Biochemist: A phenylalanine on one strand of the target, guanylate kinase from Puccinia, meets several side chains of our 64-residue minibinder. Here are the sequences.

Target: MFSNNHPRRRHSMATTDSHRLRPIVLFGPSGSGKSTLIKKFQTSPEWANFAFSVSHTTRKPRTGEADGVAYHFVSREHFDAMIQKGEFIEHAEFGGNCYGTSLGAVSAVSEDQKKRCILDIDAQGVKLILKNHPNLNPLIIFICPPSLAELQSRLEARGTESKESMQSRLAMSQSEIDYAKSGSPHLVIVNKDLEQAYQKFHAACTADLNQHSNQLPQSDPFPF

Starting binder: SVLEDLADLSEEEALDRIVDMYLRALAGEDVPYTAEELLQAVSRMGNYIPDFSDRFFERLREAQ

Folding the sequences together gives this model.
């Protein structure tokens, strides 16, 4: 019996083959520090075992963009056929071009690249995955600001918002936080101290999953 | 939907249109979408176009 040679058998494995781990879905409101955590993780040696999924688009590649790296560049006919076959998790049209995240692109990260997939998406994308694609079995991580006042302060420091627009921005951010409070994430990280938040994020991404949820760090309590 | 209404425009024209609708929504003008719906569309496009949200807010700042 060669049970150790079967990639779907996990009870006999003592190793951490990252490509066999659940894809990571990361969300959190703008100003939560999500992008800073991702960029910091990308500079770590462990990043060699991770990759983002590559979206499909009907736009033409720009100079220096490689197919399968920036996007899977496809014809409109090909994109429409993928829609009809139900191959997209989510798709949209903007600026005369289609864009989509496919199930095949997520699985290609694990199957072809031998890496753990990360999806960096908004709360609407998380809702679609959980409703329509539960078999993806994602590990969902939410990055939460320490307070709405701190979130507002961080957004104001960027200098891009009028005072009039800030209320709408904060209401949308509260809606994302309320969605996370309803139980959508497996792990909540409150980004008060960047290094502590990063250590928890790094531990969650690199956890040994032979003993699944027992190896995740503890969620932070929602601070508000 | 916001994105369906913008599908026939170029990327730059569509971005200008979202900014215009957002400013008009904040001013209480009669536009077909709320400010929150427009921000949700910006967020959704950020899933596919890196820095899309930054481009929106920078253009918004320039228009004020």
């Amino acid at each position: 019996m060669f049970s150790n040679n079967h990639p779907r058998r996990r009870h006999s494995m003592a190793t951490t083959d990252s490509h066999r781990l659940r894809p990571i879905v990361l969300f959190g409101p703008s100003g939560s520090g999500k992008s800073t955590l991702i960029k910091k993780f990308q500079t770590s040696p462990e990043w060699a075992n991770f990759a983002f999924s590559v979206s499909h688009t009907t736009r033409k590649p720009r100079t220096g963009e490689a197919d399968g790296v920036a996007y899977h560049f496809v014809s409109r006919e090909h994109f429409d056929a993928m829609i009809q076959k139900g191959e997209f998790i989510e798709h949209a049209e903007f600026g005369g071009n289609c864009y989509g995240t496919s199930l095949g692109a997520v699985s290609a990260v694990s199957e072809d690249q031998k890496k753990r997939c990360i999806l960096d998406i908004d709360a609407q994308g998380v809702k679609l995955i959980l409703k329509n694609h539960p078999n993806l079995n994602p590990l969902i991580i939410f990055i939460c600001p320490p307070s709405l006042a701190e979130l507002q302060s961080r957004l104001e420091a960027r200098g891009t918002e009028s005072k009039e627009s800030m209320q709408s921005r904060l209401a949308m951010s509260q809606s994302e936080i309320d969605y996370a409070k309803s139980g959508s994430p497996h792990l909540v990280i409150v980004n008060k101290d960047l290094e502590q938040a990063y250590q928890k994020f790094h531990a969650a991404c690199t956890a040994d999953l032979n003993q699944h949820s027992n190896q995740l760090p503890q969620s932070d309590p929602f601070p508000f | 939907s916001v994105l369906e209404d913008l599908a026939d425009l170029s990327e730059e024209e569509a971005l200008d249109r979202i900014v215009d609708m957002y400013l008009r929504a904040l001013a209480g003008e009669d536009v077909p979408y709320t400010a929150e719906e427009l921000l949700q569309a910006v967020s959704r496009m950020g899933n596919y176009i890196p820095d899309f949200s930054d481009r929106f807010f920078e253009r918004l700042r320039e228009a004020q």

Structural biologist: That is target F94. The site also includes neighbouring strands, a loop carrying D122 and a helical stretch around M172. Every structure and binding outcome we discuss is computed, not measured. Each candidate edits the baseline, the best binder so far, and is compared with it.

Biochemist: Y48, in the binder's third helix, lies against target E90, Y99 and G100 and hydrogen bonds to Y71 and the E90 backbone. Is Y48W a good idea or a bad one for binding?

Structural biologist: A good idea; predicted affinity rises, and this becomes the baseline. Tryptophan gives up the E90 backbone bond but keeps the other contacts, spreads onto target H91 and A92, and hydrogen bonds to T101. The larger ring probably fills this site better while still offering a donor.

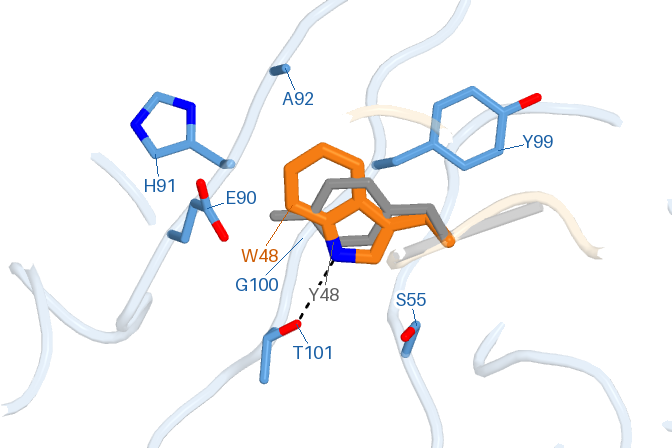
Y48W near target E90, Y99 and T101, with the old side chain gray, the new one orange and target residues blue. In every panel, a dashed line is a polar contact in that particular model; the text counts only contacts that most of the models share.

Biochemist: Binder R44, in the same helix, forms a salt bridge with target E90 and hydrogen bonds with H91 and D122. I suggest R44F would impair recognition. True?

Structural biologist: Not true; predicted recognition stays steady, so the baseline stands. Phenylalanine keeps the backbone bond to D122 and rests on target E90, A92, Q124 and L128. That packing may make up for the lost salt bridge.

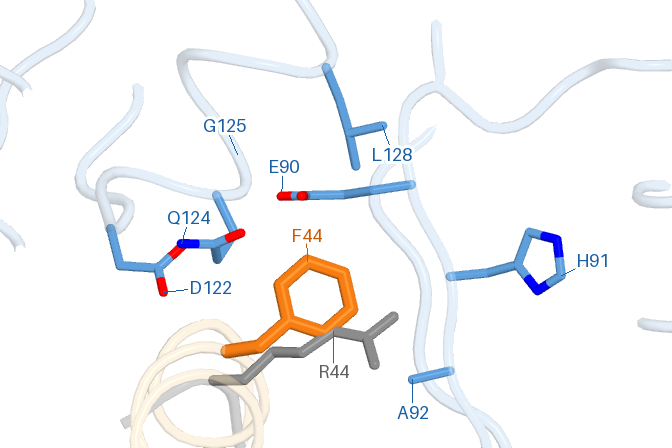
R44F among target E90, A92, D122, Q124 and L128.

Biochemist: F57, in the binder's fourth helix, leans on target E161 and R169. Is F57Q predicted to strengthen or weaken binding?

Structural biologist: Neither; predicted binding stays about the same, and we keep F57. Glutamine only grazes target R158 and R169, while binder Y22, L26 and L39 pick up contacts nearby. Either they compensate or the ring contributes little.

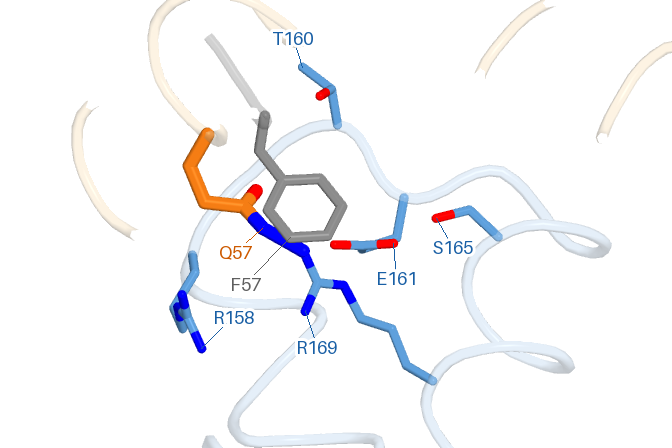
F57Q near target R158, E161 and R169.

Biochemist: Binder S10, in a loop, brushes target G95. N47, in the third helix, touches target I121 and hydrogen bonds to the side chain and backbone of D122. Can S10H/N47Y out-bind the baseline?

Structural biologist: No, it falls far short in the prediction. H10 still just brushes G95. Y47 reaches target T101, D120 and I121 but loses the D122 bonds. That loss is the likelier cause, though the edits come together and cannot be separated.

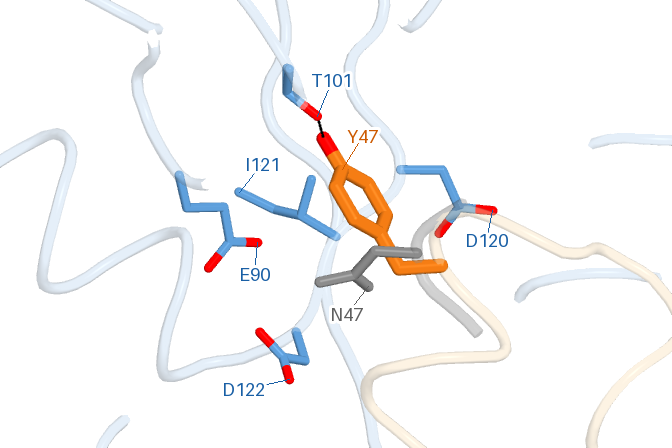
N47Y near target T101, D120, I121 and D122.

Biochemist: L26, in the binder's second helix, makes only glancing contact with target E164 and S168. Good idea or bad to try L26R?

Structural biologist: Neither, really. Predicted binding holds steady, and the baseline stays. Arginine hydrogen bonds to S168, but such a bond at the rim may be worth little more than the bonds to water it replaces.

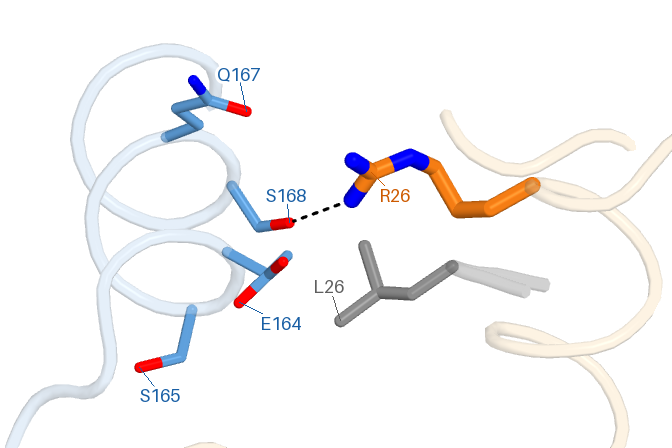
L26R beside target E164 and S168.

Biochemist: Binder S10 skims target G95, and A14, in the second helix, sits against target F94. Would it be true to say S10Y/A14M impairs recognition?

Structural biologist: True, predicted recognition is severely impaired. Y10 finds no lasting contact, and M14 touches both F94 and G95. The backbone bond between binder L9 and target G96 disappears, as does binder R44's bond to target H91. Extra bulk may push the surfaces apart, but neither edit can be singled out.

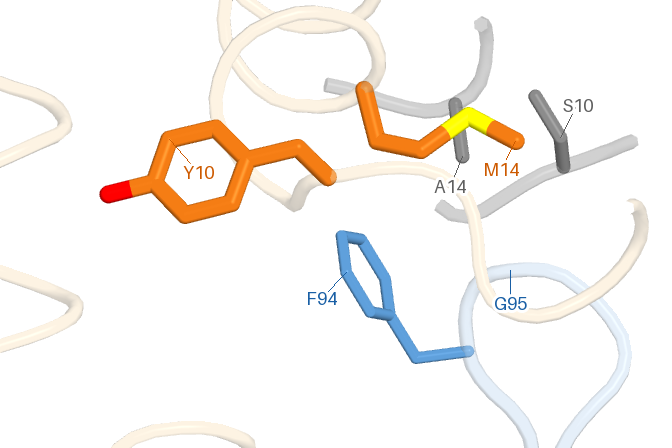
S10Y/A14M near target F94 and G95.

Biochemist: I49, in the loop after the binder's third helix, rests on target Y99. Should I49M strengthen or weaken binding?

Structural biologist: Neither; predicted binding barely moves, so I49 stays. Methionine keeps Y99 and also reaches target F94. Either hydrophobic side chain seems to serve, with the added reach perhaps offset by the cost of ordering a flexible chain.

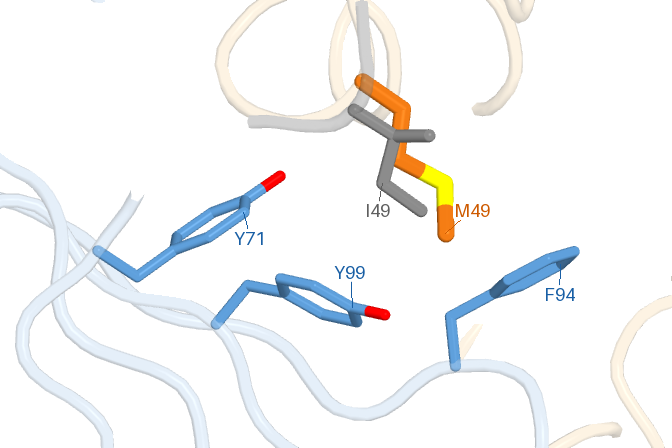
I49M beside target F94 and Y99.

Biochemist: Binder E11, in the second helix, pairs with target R62 and touches F94, while binder N47 holds target I121 and D122. Can E11R/N47H beat the baseline?

Structural biologist: No, its predicted binding is far weaker. R11 now puts a positive charge near R62. H47 bonds to target E90 and the D120 backbone instead of D122, and binder S43 loses its D122 bond too. Repulsion and the disrupted bonding are both plausible causes.

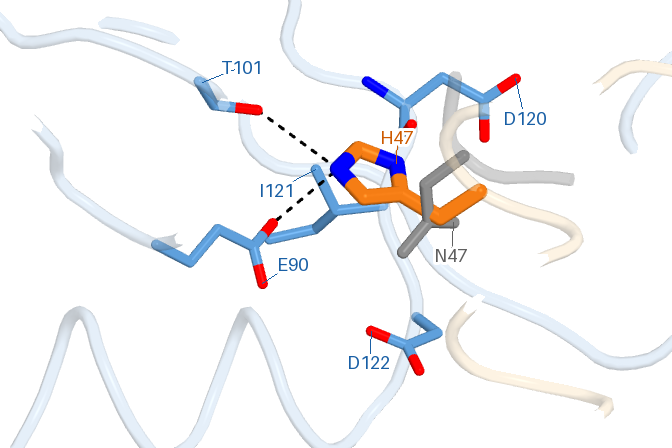
N47H near target E90, D120, I121 and D122.

Biochemist: R61, late in the binder's fourth helix, lies against target T160. Is R61H a good move or a bad one?

Structural biologist: Neither; computed affinity holds steady, and the baseline is unchanged. Histidine moves to target S162, touching it and bonding to its backbone. This looks like an even trade of contacts along one target loop.

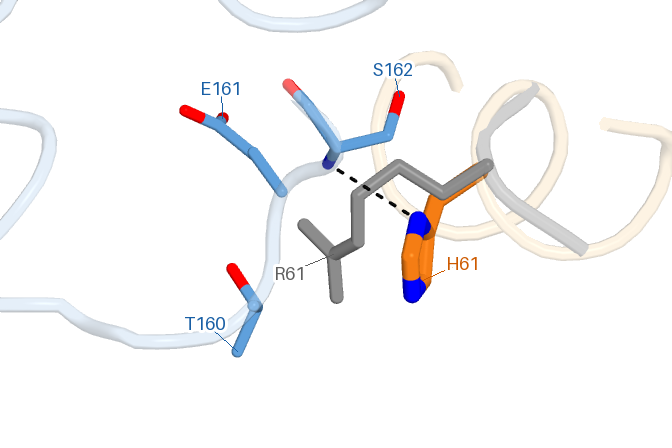
R61H near target T160 and S162, with the old binder laid onto the new pose.

Biochemist: Then take the same arginine on target T160 and shorten it to an amide. R61N would impair recognition: true?

Structural biologist: Not true; predicted recognition is about the same, so R61 stays. Asparagine bonds to the backbone of target T160 and S162 and to the S162 side chain, and touches E161. The position seems to accept varied polar residues, with extra bonds bringing no clear gain.

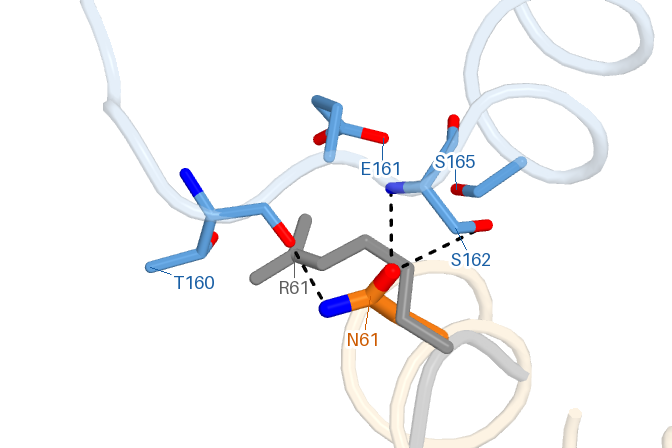
R61N near target T160, E161 and S162, with the old binder laid onto the new pose.

Biochemist: Binder A35, in the third helix, has no stable target contact. W48 covers target E90 to A92, Y99 and G100, and bonds to Y71 and T101. Does A35S/W48R strengthen or weaken binding?

Structural biologist: It is predicted to weaken it greatly. S35 stays out of contact. R48 gains a salt bridge to E90 and a backbone bond to target S55, but loses Y71, G100 and T101, and binder R44 and M45 lose contacts too. Arginine probably replaces the broad ring poorly, although A35S is not assessed alone.

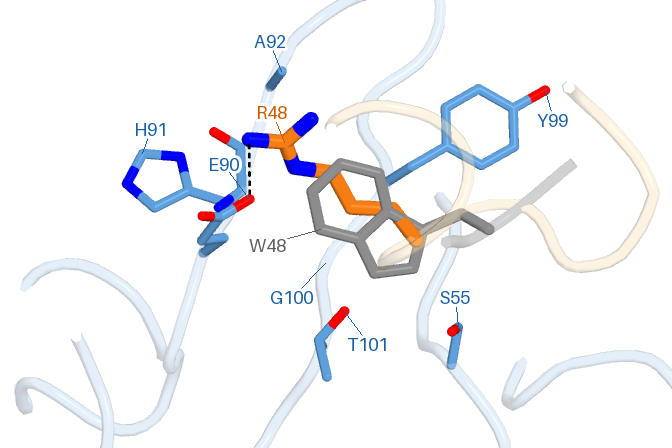
W48R among target S55, E90, Y99 and T101.

Biochemist: Binder D5, in the first helix, and D8, in the following loop, make no persistent contact with the target. Can D5S/D8G out-bind the baseline?

Structural biologist: Yes, the prediction says it can, and both edits enter the baseline. Neither new residue settles on the target. Binder L6 now meets target F94 and binder R61 pairs with target E161, while binder A7 and L9 give up backbone bonds to target G96. Less negative charge near target E93, or a more flexible loop, might help, but the contacts give no clear explanation.

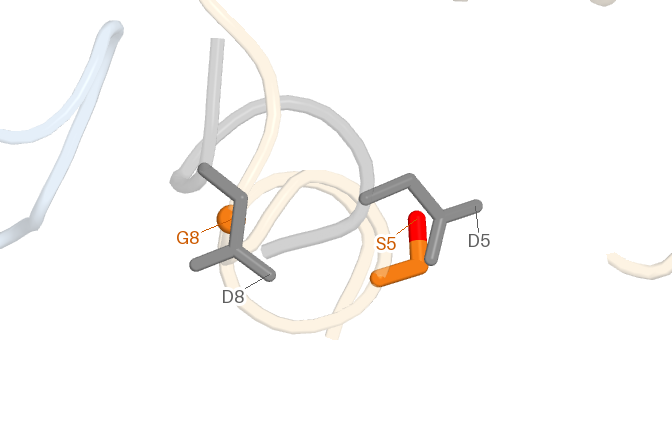
D5S/D8G, with no target residue close enough to be drawn.

Biochemist: F52, in the binder's fourth helix, presses against target F94. Good idea or bad to make F52M?

Structural biologist: Bad idea; predicted binding drops, and F52 stays. Methionine has no steady hold on the target, and binder L6, E11 and A14 also lose F94. The ring probably organizes the cluster around that target side chain.

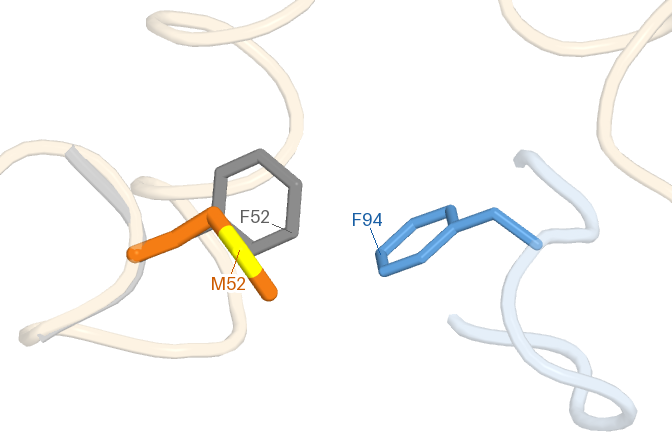
F52M beside target F94.

Biochemist: Binder L39, within the third helix, touches target M172. My claim is that L39P would impair recognition. True?

Structural biologist: True, and the predicted loss is large. Proline still touches M172, but binder V42 loses it and binder Q40 loses target Q124. Lacking a backbone NH, proline probably distorts the helix that carries much of the interface.

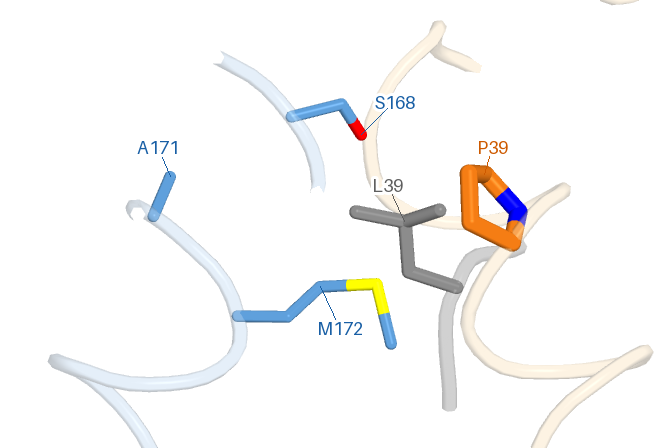
L39P near target S168, A171 and M172.

Biochemist: In this baseline, binder N47 hydrogen bonds to target E90 and D122 and nestles against I121. Is N47I expected to strengthen or weaken binding?

Structural biologist: It is expected to weaken it sharply. Isoleucine touches I121 and D122 but makes none of those bonds, and binder S43 loses D122 as well. This edit stands alone, so the position itself matters. A compact amide probably fits between these acidic groups in a way that isoleucine, and perhaps the earlier tyrosine and histidine, cannot.

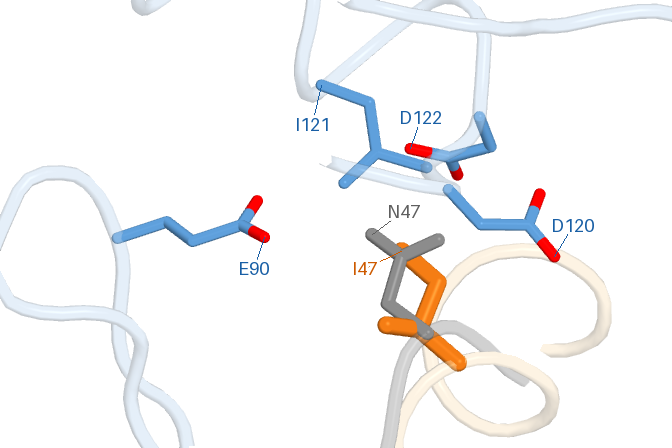
N47I near target E90, I121 and D122.

Biochemist: Binder R44 pairs with target E90 and contacts H91, D122 and Q124, while binder F57 now lies on target S168, R169 and M172. Can R44E/F57L outdo the baseline?

Structural biologist: No, it is predicted to fall far below it. E44 sets a negative charge beside E90, and L57 only skims target T160, E161 and R169. Since R44F and F57Q were each tolerated in the earlier baseline, repulsion is a likelier cause than the missing salt bridge or ring, though neither edit is isolated here.

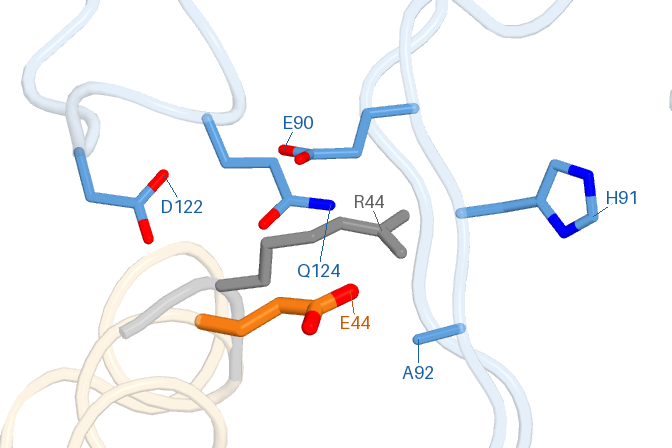
R44E near target E90, H91, D122 and Q124.

Biochemist: Which design comes out best overall?

Structural biologist: The one carrying D5S/D8G/Y48W. Its predicted binding is far better than the starting binder's, and its modelled interface is confident.

Final binder: SVLESLAGLSEEEALDRIVDMYLRALAGEDVPYTAEELLQAVSRMGNWIPDFSDRFFERLREAQ

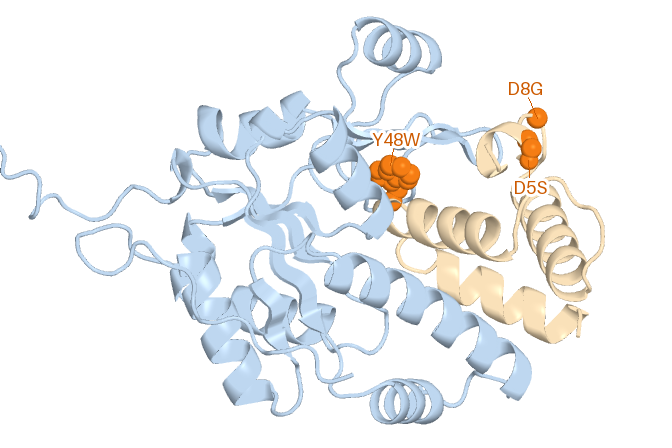
The final complex, with the target pale blue, the binder pale orange and the side chains that differ from the start as orange spheres.

Biochemist: So what does this target want from a binder?

Structural biologist: The predictions favor an intact third helix carrying a broad aromatic at 48, with tryptophan ahead of tyrosine, and asparagine at 47 to bond with target E90 and D122. They favor phenylalanine at 52 against target F94, supported by binder L6, E11, A14 and M45, and a hydrophobic residue at 49 on target Y99. Arginine or phenylalanine serves at 44, positions 26, 57 and 61 allow some variety, and serine at 5 with glycine at 8 beats the pair of aspartates.

They argue against proline at 39, isoleucine at 47 and methionine at 52. Less certainly, because the evidence comes from paired edits, they disfavor rings at 47, arginine at 48, added bulk at 10 and 14, and like charges facing target R62 or E90.